Reshaping a minibinder for a bacterial methyltransferase

The target is a class I SAM-dependent methyltransferase from Betaproteobacteria: MSALLLHLLKTPTLTGAVAPSSRYLASAMVRATGEVHHVVELGAGTGPITKELRSRLPHASLVAVEMQPSLAQQLRNKFSGLDVREDLAHEVLDGLVYPDPVAVVSSLPFRSLPQDMREVTVASIERLLRRVPGSRLVQFTYQPRAPFEAAADFRWHKTCSVWRNAPPAGVWVLQSLSTT

The starting design is a 69-residue minibinder: MSEARYRITLEAEGPADGLLDRFAEFRASWALSLAMNLEDWLELAEEGPVEEEQEEGDYTFRMRLERLN

Modelled complex:
């Protein structure tokens, strides 16, 4: 069991970002977005969270970032009209401009990313959150600690654990201290 | 220096119908996390008791981890 789950976490690019994701995890992630009109999903994979975002936030704009061409094409086929960006997360994030708060919803396995990729991606997320006050990152992790060490002007908050997932997943929110 | 001791508690509370099946699922799920992340959980318990409480309908589920000494 544990070895299989670790293997799935280490191969998100081939099987999607979160292969054992439950509908309970997807629901908890979307609930943590708050009241926003814009969502950017990182590591959309085969779209389990994408589906919940479209259902629960039908009037919010949604950009789905997926760098694997075959997964990006599956998303386009599965979700009519979905804005799918087939590129590196940091390159997409740095180009986004929003007039009001955005929720970044991430399934990226930060602890498993190469260090240089992790650092670039975290920096781009933090730049976006600074650029658009009131914005947040929603991230899940299977570890009991925050997904990554954030810059000093941000704070992590764990909103819940989803135990109807194997293993339980913690849903964490990152927000800028300067906007609160 | 005495050896560190810990207590792990898993609890479920609710109507009798379905209680044991739900508790079995709850225990199996948390057993995975405790096995996969034991060192991290124990480090968190050094900072104070760790508690996770979750409600589902008329059921309440708790996981608690604490250092005893």
């Amino acid at each position: 069991m544990s070895a299989l789950l670790l293997h799935l976490l280490k191969t998100p690019t081939l099987t999607g970002a979160v292969a054992p994701s439950s509908r309970y995890l997807a629901s908890a992630m979307v609930r943590a977005t708050g009241e926003v009109h814009h969502v950017v999903e990182l590591g959309a994979g085969t779209g389990p969270i994408t589906k919940e975002l479209r259902s629960r936030l039908p009037h919010a704009s949604l950009v789905a970032v997926e760098m694997q061409p075959s997964l990006a094409q599956q998303l386009r086929n599965k979700f009519s009209g979905l804005d799918v960006r087939e590129d590196l997360a940091h390159e997409v994030l740095d180009g986004l401009v929003y007039p009001d708060p955005v929720a970044v919803v991430s399934s990226l396995p930060f602890r498993s990313l190469p260090q240089d990729m992790r650092e670039v991606t975290v920096a781009s997320i933090e730049r976006l959150l600074r650029r658009v006050p009131g914005s947040r990152l929603v991230q899940f992790t299977y570890q009991p600690r925050a997904p990554f060490e954030a810059a000093a002007d941000f704070r992590w908050h764990k909103t819940c654990s989803v135990w109807r997932n194997a293993p339980p997943a913690g849903v964490w929110v990152l927000q800028s201290l300067s906007t609160t | 220096m005495s050896e560190a001791r810990y207590r792990i508690t898993l609890e479920a509370e609710g109507p009798a119908d379905g209680l044991l099946d739900r508790f079995a699922e709850f225990r199996a799920s948390w057993a995975l996390s405790l096995a996969m992340n034991l060192e991290d959980w124990l480090e968190l318990a050094e900072e104070g008791p760790v508690e996770e409480e979750q409600e589902e309908g008329d059921y309440t589920f708790r996981m608690r981890l604490e250092r005893l000494n």

The site centers on two mostly looped stretches of the target, Tyr142 to Arg145 and Lys158 to Pro168. The binder lays its helix across both, and its strands reach Lys158, Ser161, Trp163 and Arg164. Below, residues numbered above 100 are the target's, and the rest are the binder's unless stated otherwise.

All structures and binding changes here are computed, and none is measured. Each trial makes replacements in the best design so far, the incumbent, and is compared with it.

1. Are F26A, S33H and F61H together neutral for binding? Phe26 in the helix and Phe61 in the third strand both rest on Trp163, while Ser33 touches Pro168. No, they are predicted to be detrimental, and the starting design stays. The variant has no reliable pose. Stripping hydrophobic surface from around Trp163 may hurt, as may crowding Pro168.

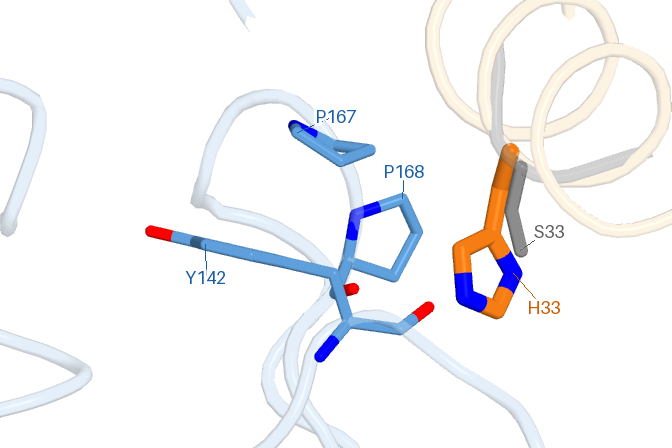
S33H overlaid on the earlier pose near Tyr142, Pro167 and Pro168, with the old side chain gray, the new one orange and target residues blue. The close-ups each come from a single predicted structure, whose polar contacts are dashed; the description keeps to bonds found in a majority of the models.

2. Is the S33K, E56A variant worth synthesizing for tighter binding? Ser33 meets Pro168, and Glu56, on the second strand, forms a salt bridge with Arg164. No, it is expected to bind worse and is dropped. Its placement is uncertain, but alanine cannot pair with arginine, and lysine may be too long for serine's spot.

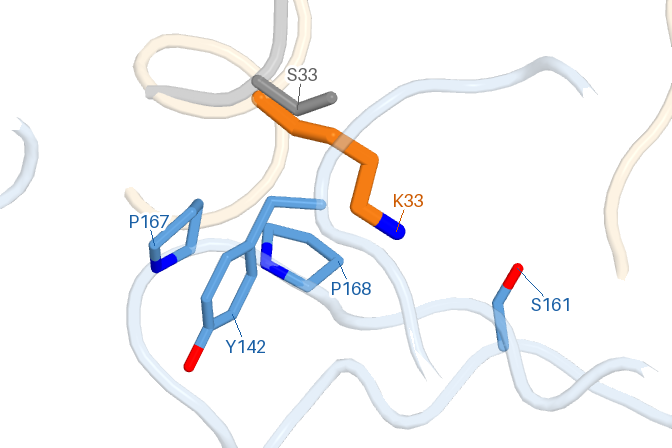
S33K overlaid on the earlier pose near Tyr142, Ser161, Pro167 and Pro168.

3. Does Q54F cost us anything? Gln54, on the second strand, lies against Trp163 and Ser161, hydrogen bonding to the former and to the latter's backbone. No, it gains predicted binding and becomes the incumbent. Phe54 touches both residues without those bonds, while Glu56 now contacts and hydrogen bonds to Trp163. A flat ring probably suits the broad tryptophan surface.

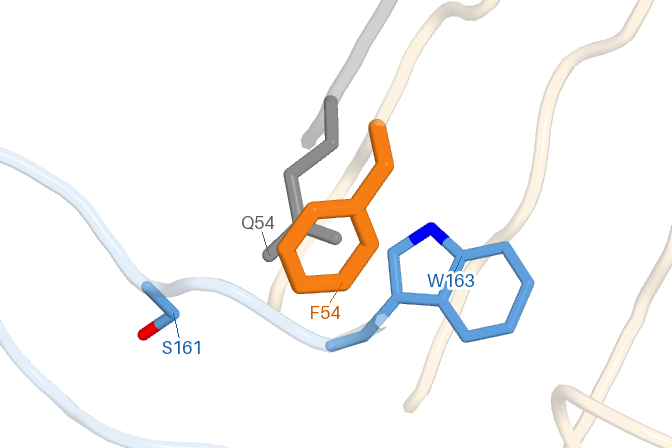
Q54F beside Ser161 and Trp163.

4. Do S29L and F61L make a better or a worse binder? Helix residue Ser29 touches Pro168 and hydrogen bonds to the backbone of Trp163 and Asn165, while Phe61 leans on Trp163. A better one, by prediction, and both carry forward. Leu29 nestles against Trp163, Ala166 and Pro168, and Leu61 still reaches Trp163. Asp40 also takes over a salt bridge to Arg145 from Glu47. Filling a nonpolar hollow may outweigh serine's bonds, though neither replacement is tested alone.

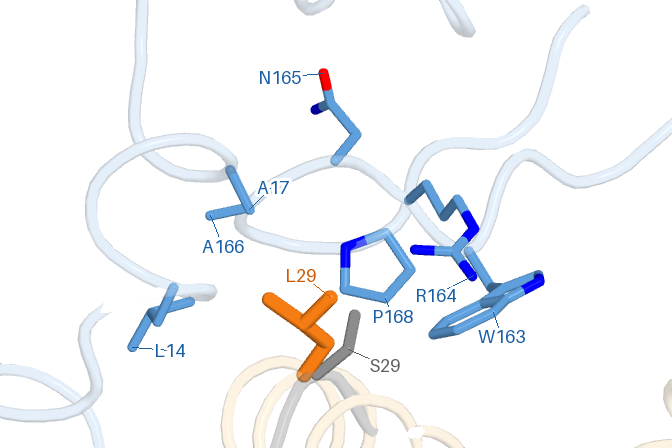
S29L amid Trp163, Ala166 and Pro168, with the old binder laid onto the new pose.

5. In which direction do F26W and L29I push binding? Both old residues touch Trp163, and Leu29 also meets Ala166 and Pro168. Steeply downward in the prediction, so the incumbent stays. No trustworthy pose emerges. Tryptophan's bulk or isoleucine's branch near the backbone could each spoil a close fit.

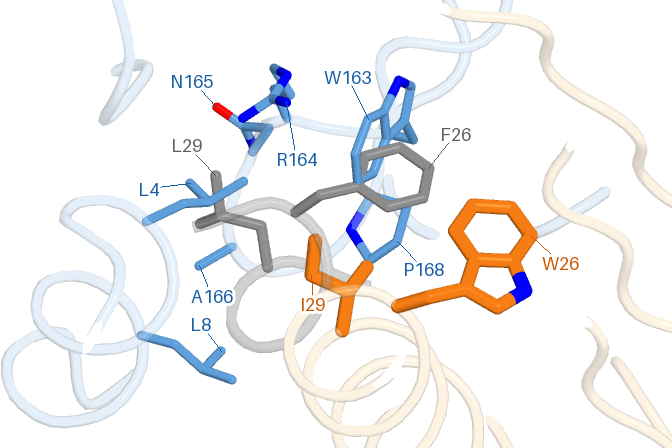
L29I and F26W near Trp163, Arg164, Ala166 and Pro168.

6. Could L10F and N37S cost the binder some grip? Leu10, on the first strand, has no steady target contact, while helix residue Asn37 hydrogen bonds to Gln143 and the Tyr142 backbone. No, the modelled grip stays about as before, and the pair is not adopted. Phe10 makes no lasting contact, and Ser37 only grazes Tyr142, Gln143 and Pro144. Asparagine's bonds seem dispensable here, unless L10F masks their loss.

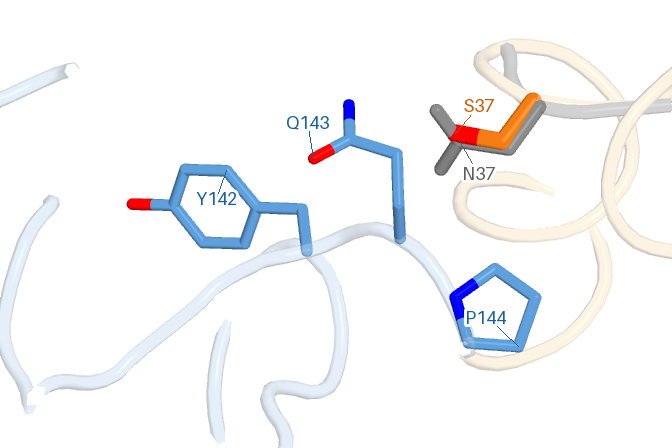
N37S beside Tyr142, Gln143 and Pro144.

7. Is combining M36L, F54H and L65V a neutral change? Met36 in the helix covers Pro167, Phe54 touches Ser161 and Trp163, and Leu65 in the third strand has no steady partner on the target. No, it is predicted to be beneficial, and all three join the incumbent. Leu36 and His54 keep the same partners, and Val65 still has none. Asn37 picks up Pro144 while Ser33 leaves Pro168. These small shifts do not explain the gain.

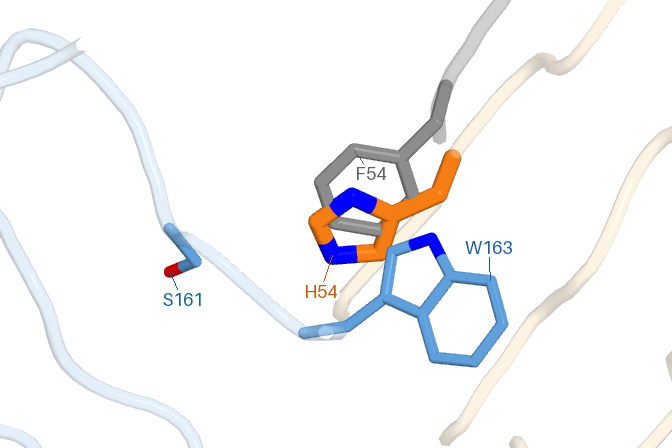
F54H beside Ser161 and Trp163.

8. Would a variant with A28W, L36M and E52H be worth making? Helix residue Ala28 brushes the target's Leu8, and Leu36 touches Pro167. Glu52, on the second strand, pairs with Lys158 and hydrogen bonds to Ser161. No, it is expected to bind far worse and is discarded. Trp28 reaches the target's Leu8 and Leu14, Met36 keeps Pro167, and Asn37 no longer rests against Gln143. His52 retains the Ser161 bond but loses the salt bridge, a plausible though unisolated cause.

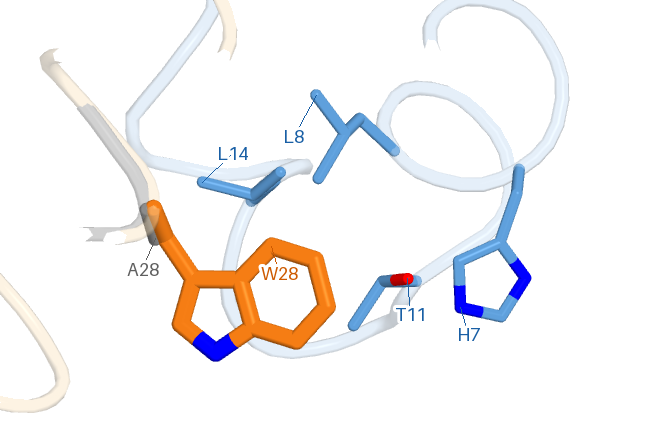
A28W near the target's His7, Leu8, Thr11 and Leu14, with the old binder laid onto the new pose.

9. Is there a price for F26K, D40L and L61I? Phe26 and Leu61 touch Trp163, while helix residue Asp40 lies against Pro144 and pairs with Arg145. Yes, much predicted binding is lost, and the incumbent stands. The pose is too uncertain to read. Leucine cannot balance Arg145's charge, and lysine brings a positive charge to a hydrophobic patch near Arg164, so either could contribute.

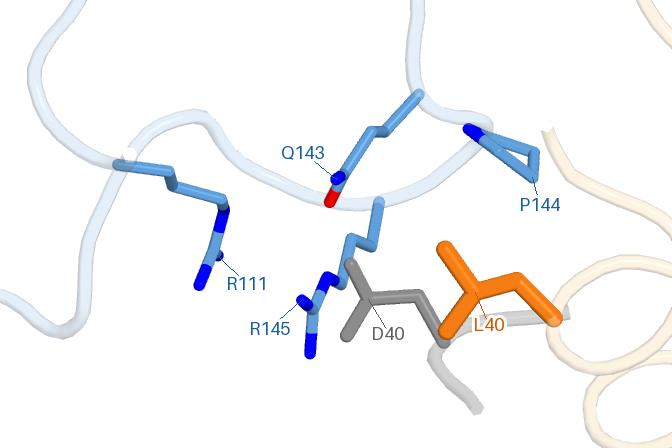
D40L near Arg111, Gln143, Pro144 and Arg145.

10. Do L10F and A28P leave a better or a worse binder? Leu10 still lacks a steady target contact, and Ala28 only skims the target's Leu8. A better one, as modelled, and it becomes the incumbent. Phe10 now reaches Trp163 as Glu25 and Leu29 leave it, and Pro28 grazes the target's Leu8 and Leu14. Phe26 gains Arg164, while the like-charged Arg22 is no longer close to it. Phe10 made no such contact in trial 6, so its role seems to depend on context, perhaps on proline reshaping the helix.

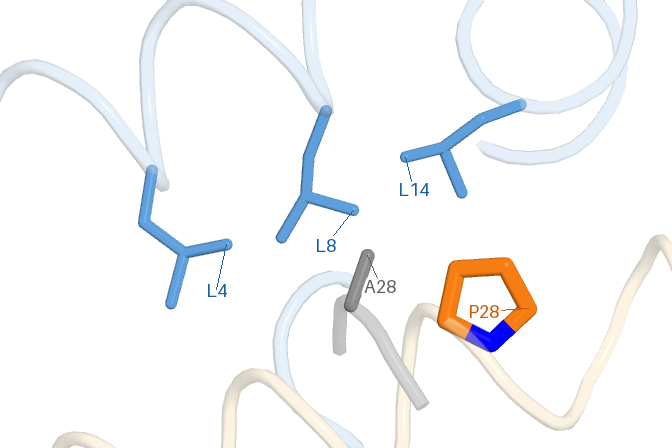
A28P near the target's Leu4, Leu8 and Leu14.

11. Which way does E52W move binding? Glu52 pairs with Lys158, hydrogen bonds to Ser161 and touches Trp163. Sharply downward, by prediction, so glutamate stays. Trp52 lies against Pro144, Ser161 and Ala169 but makes neither polar link. As with histidine in trial 8, the Lys158 salt bridge disappears, which suggests that charge matters more here than added surface.

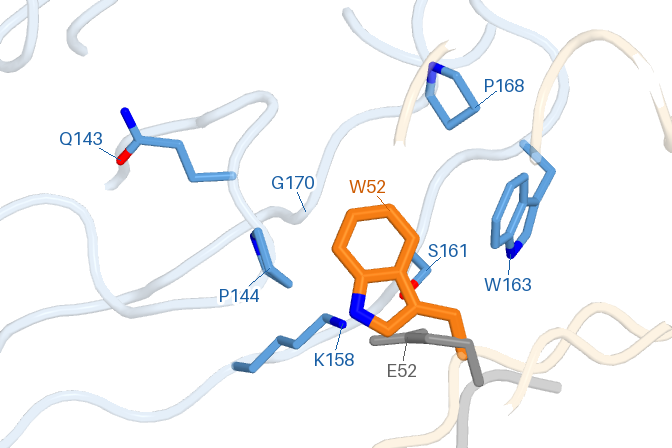
E52W among Pro144, Lys158, Ser161 and Trp163.

12. Could E25R with N37S weaken the binder's hold? Helix residue Glu25 forms a salt bridge with Arg164, and Asn37 bonds to Gln143 and the Tyr142 backbone. Yes, the predicted hold loosens greatly, and both are rejected. No dependable pose is found. Since N37S was tolerated in trial 6, albeit in another design, repulsion between Arg25 and Arg164 is the likelier culprit.

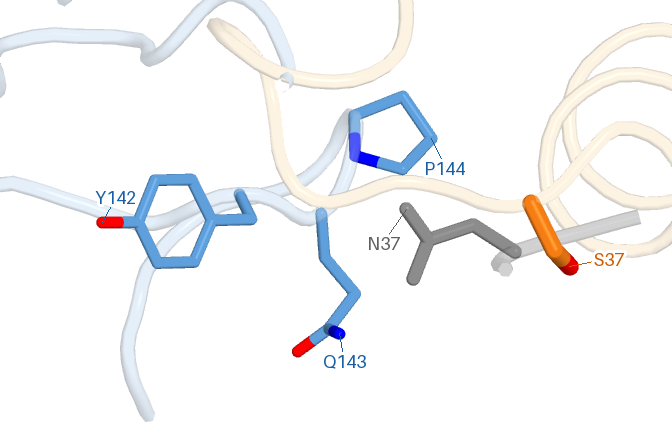
N37S overlaid on the earlier pose beside Tyr142, Gln143 and Pro144.

13. Is L29F neutral as far as binding goes? Leu29 sits against the target's Leu14, Ala166 and Pro168. No, it is computed to be detrimental, so leucine remains. Phe29 spreads over the target's Ala17, Trp163 through Ala166, and Pro168, but Phe10 loses Trp163 and Phe26 loses Arg164. The larger ring may win its contacts by displacing better ones.

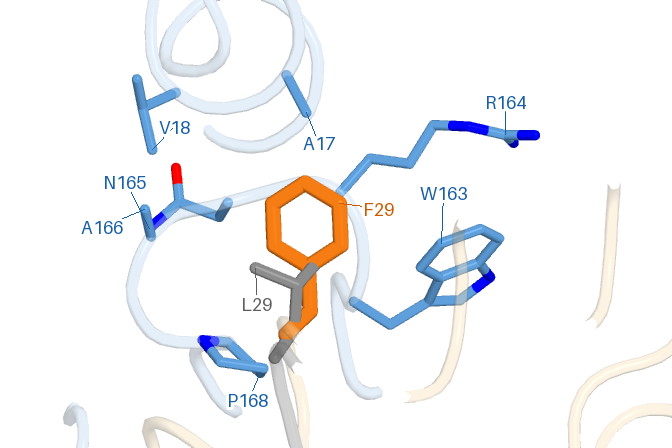
L29F among the target's Ala17, Trp163, Ala166 and Pro168.

14. Is a D21E, L32M, H54F variant worth synthesizing? In the helix, Asp21 has no steady target contact, while Leu32 touches the target's Leu8, Ala166 and Pro167. His54 rests on Trp163. No, it is predicted to bind worse and is set aside. Glu21 finds no partner, Met32 loses the target's Leu8, and Phe54 adds Ser161. The pose shifts, undoing the Phe10–Trp163 and Phe26–Arg164 contacts and returning Arg22 close to Arg164. That rearrangement may be the cost, but no one replacement can be blamed.

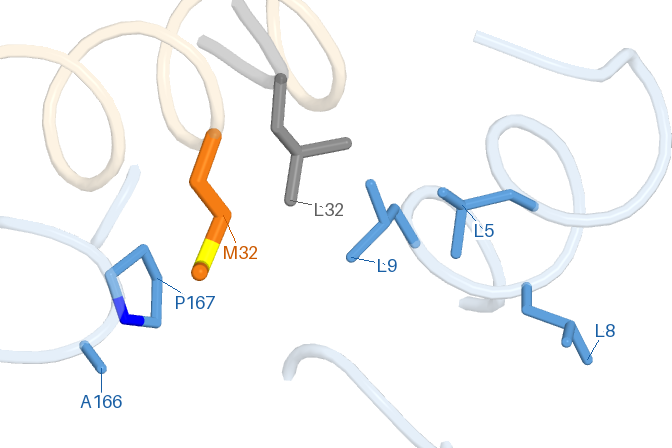
L32M near the target's Leu5, Leu8, Leu9, Ala166 and Pro167.

15. Does H54L cost anything in binding? His54 lies against Trp163. Yes, the predicted loss is large, and histidine stays. Leu54 still touches Trp163, but the Phe10–Trp163 and Phe26–Arg164 contacts again vanish. Given phenylalanine's gain over glutamine in trial 3, this position seems to want a flat ring more than simple hydrophobicity.

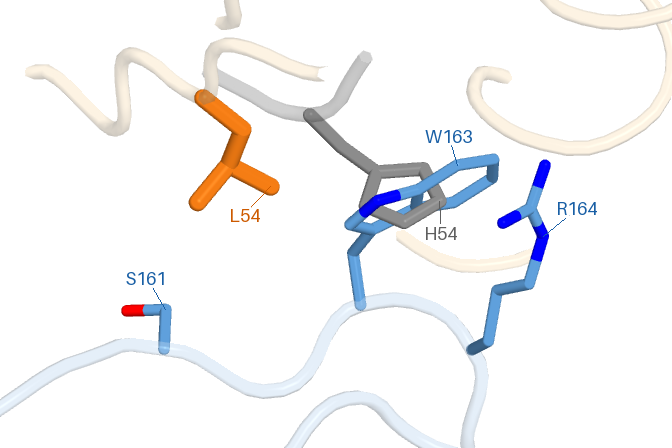
H54L beside Ser161, Trp163 and Arg164.

The best design is the incumbent from trial 10, carrying L10F, A28P, S29L, M36L, Q54H, F61L and L65V. It has a confidently modelled interface and is predicted to bind far better than the start.

Its sequence is: MSEARYRITFEAEGPADGLLDRFAEFRPLWALSLALNLEDWLELAEEGPVEEEHEEGDYTLRMRVERLN

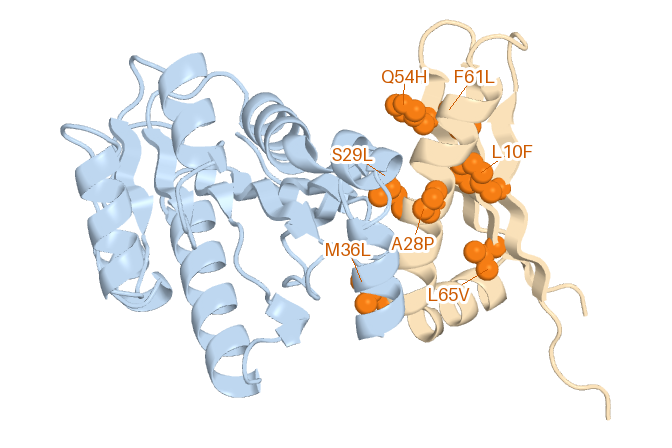
The final complex, with the target pale blue, the binder pale orange and side chains that differ from the start as orange spheres.

The predictions favor a binder that surrounds Trp163 with rings and nonpolar side chains: Phe10, Phe26, Trp30, Leu61 and an aromatic ring at 54, with histidine the one retained. Leucines at 29, 32 and 36 cover Ala166 through Pro168, while Trp41 and Leu44 cover Pro144. Around these patches, acids meet the target's positive charges: Glu25 and Glu56 at Arg164, Asp40 at Arg111 and Arg145, Glu43 at Arg145, and Glu52 at Lys158.

Single replacements argue against tryptophan at 52, leucine at 54 and phenylalanine at 29. Combined replacements more tentatively warn against losing Phe26, enlarging Ser33, removing the other acids or placing a positive charge opposite Arg164. Throughout, the predictions favor matched shape and charge over extra contact for its own sake.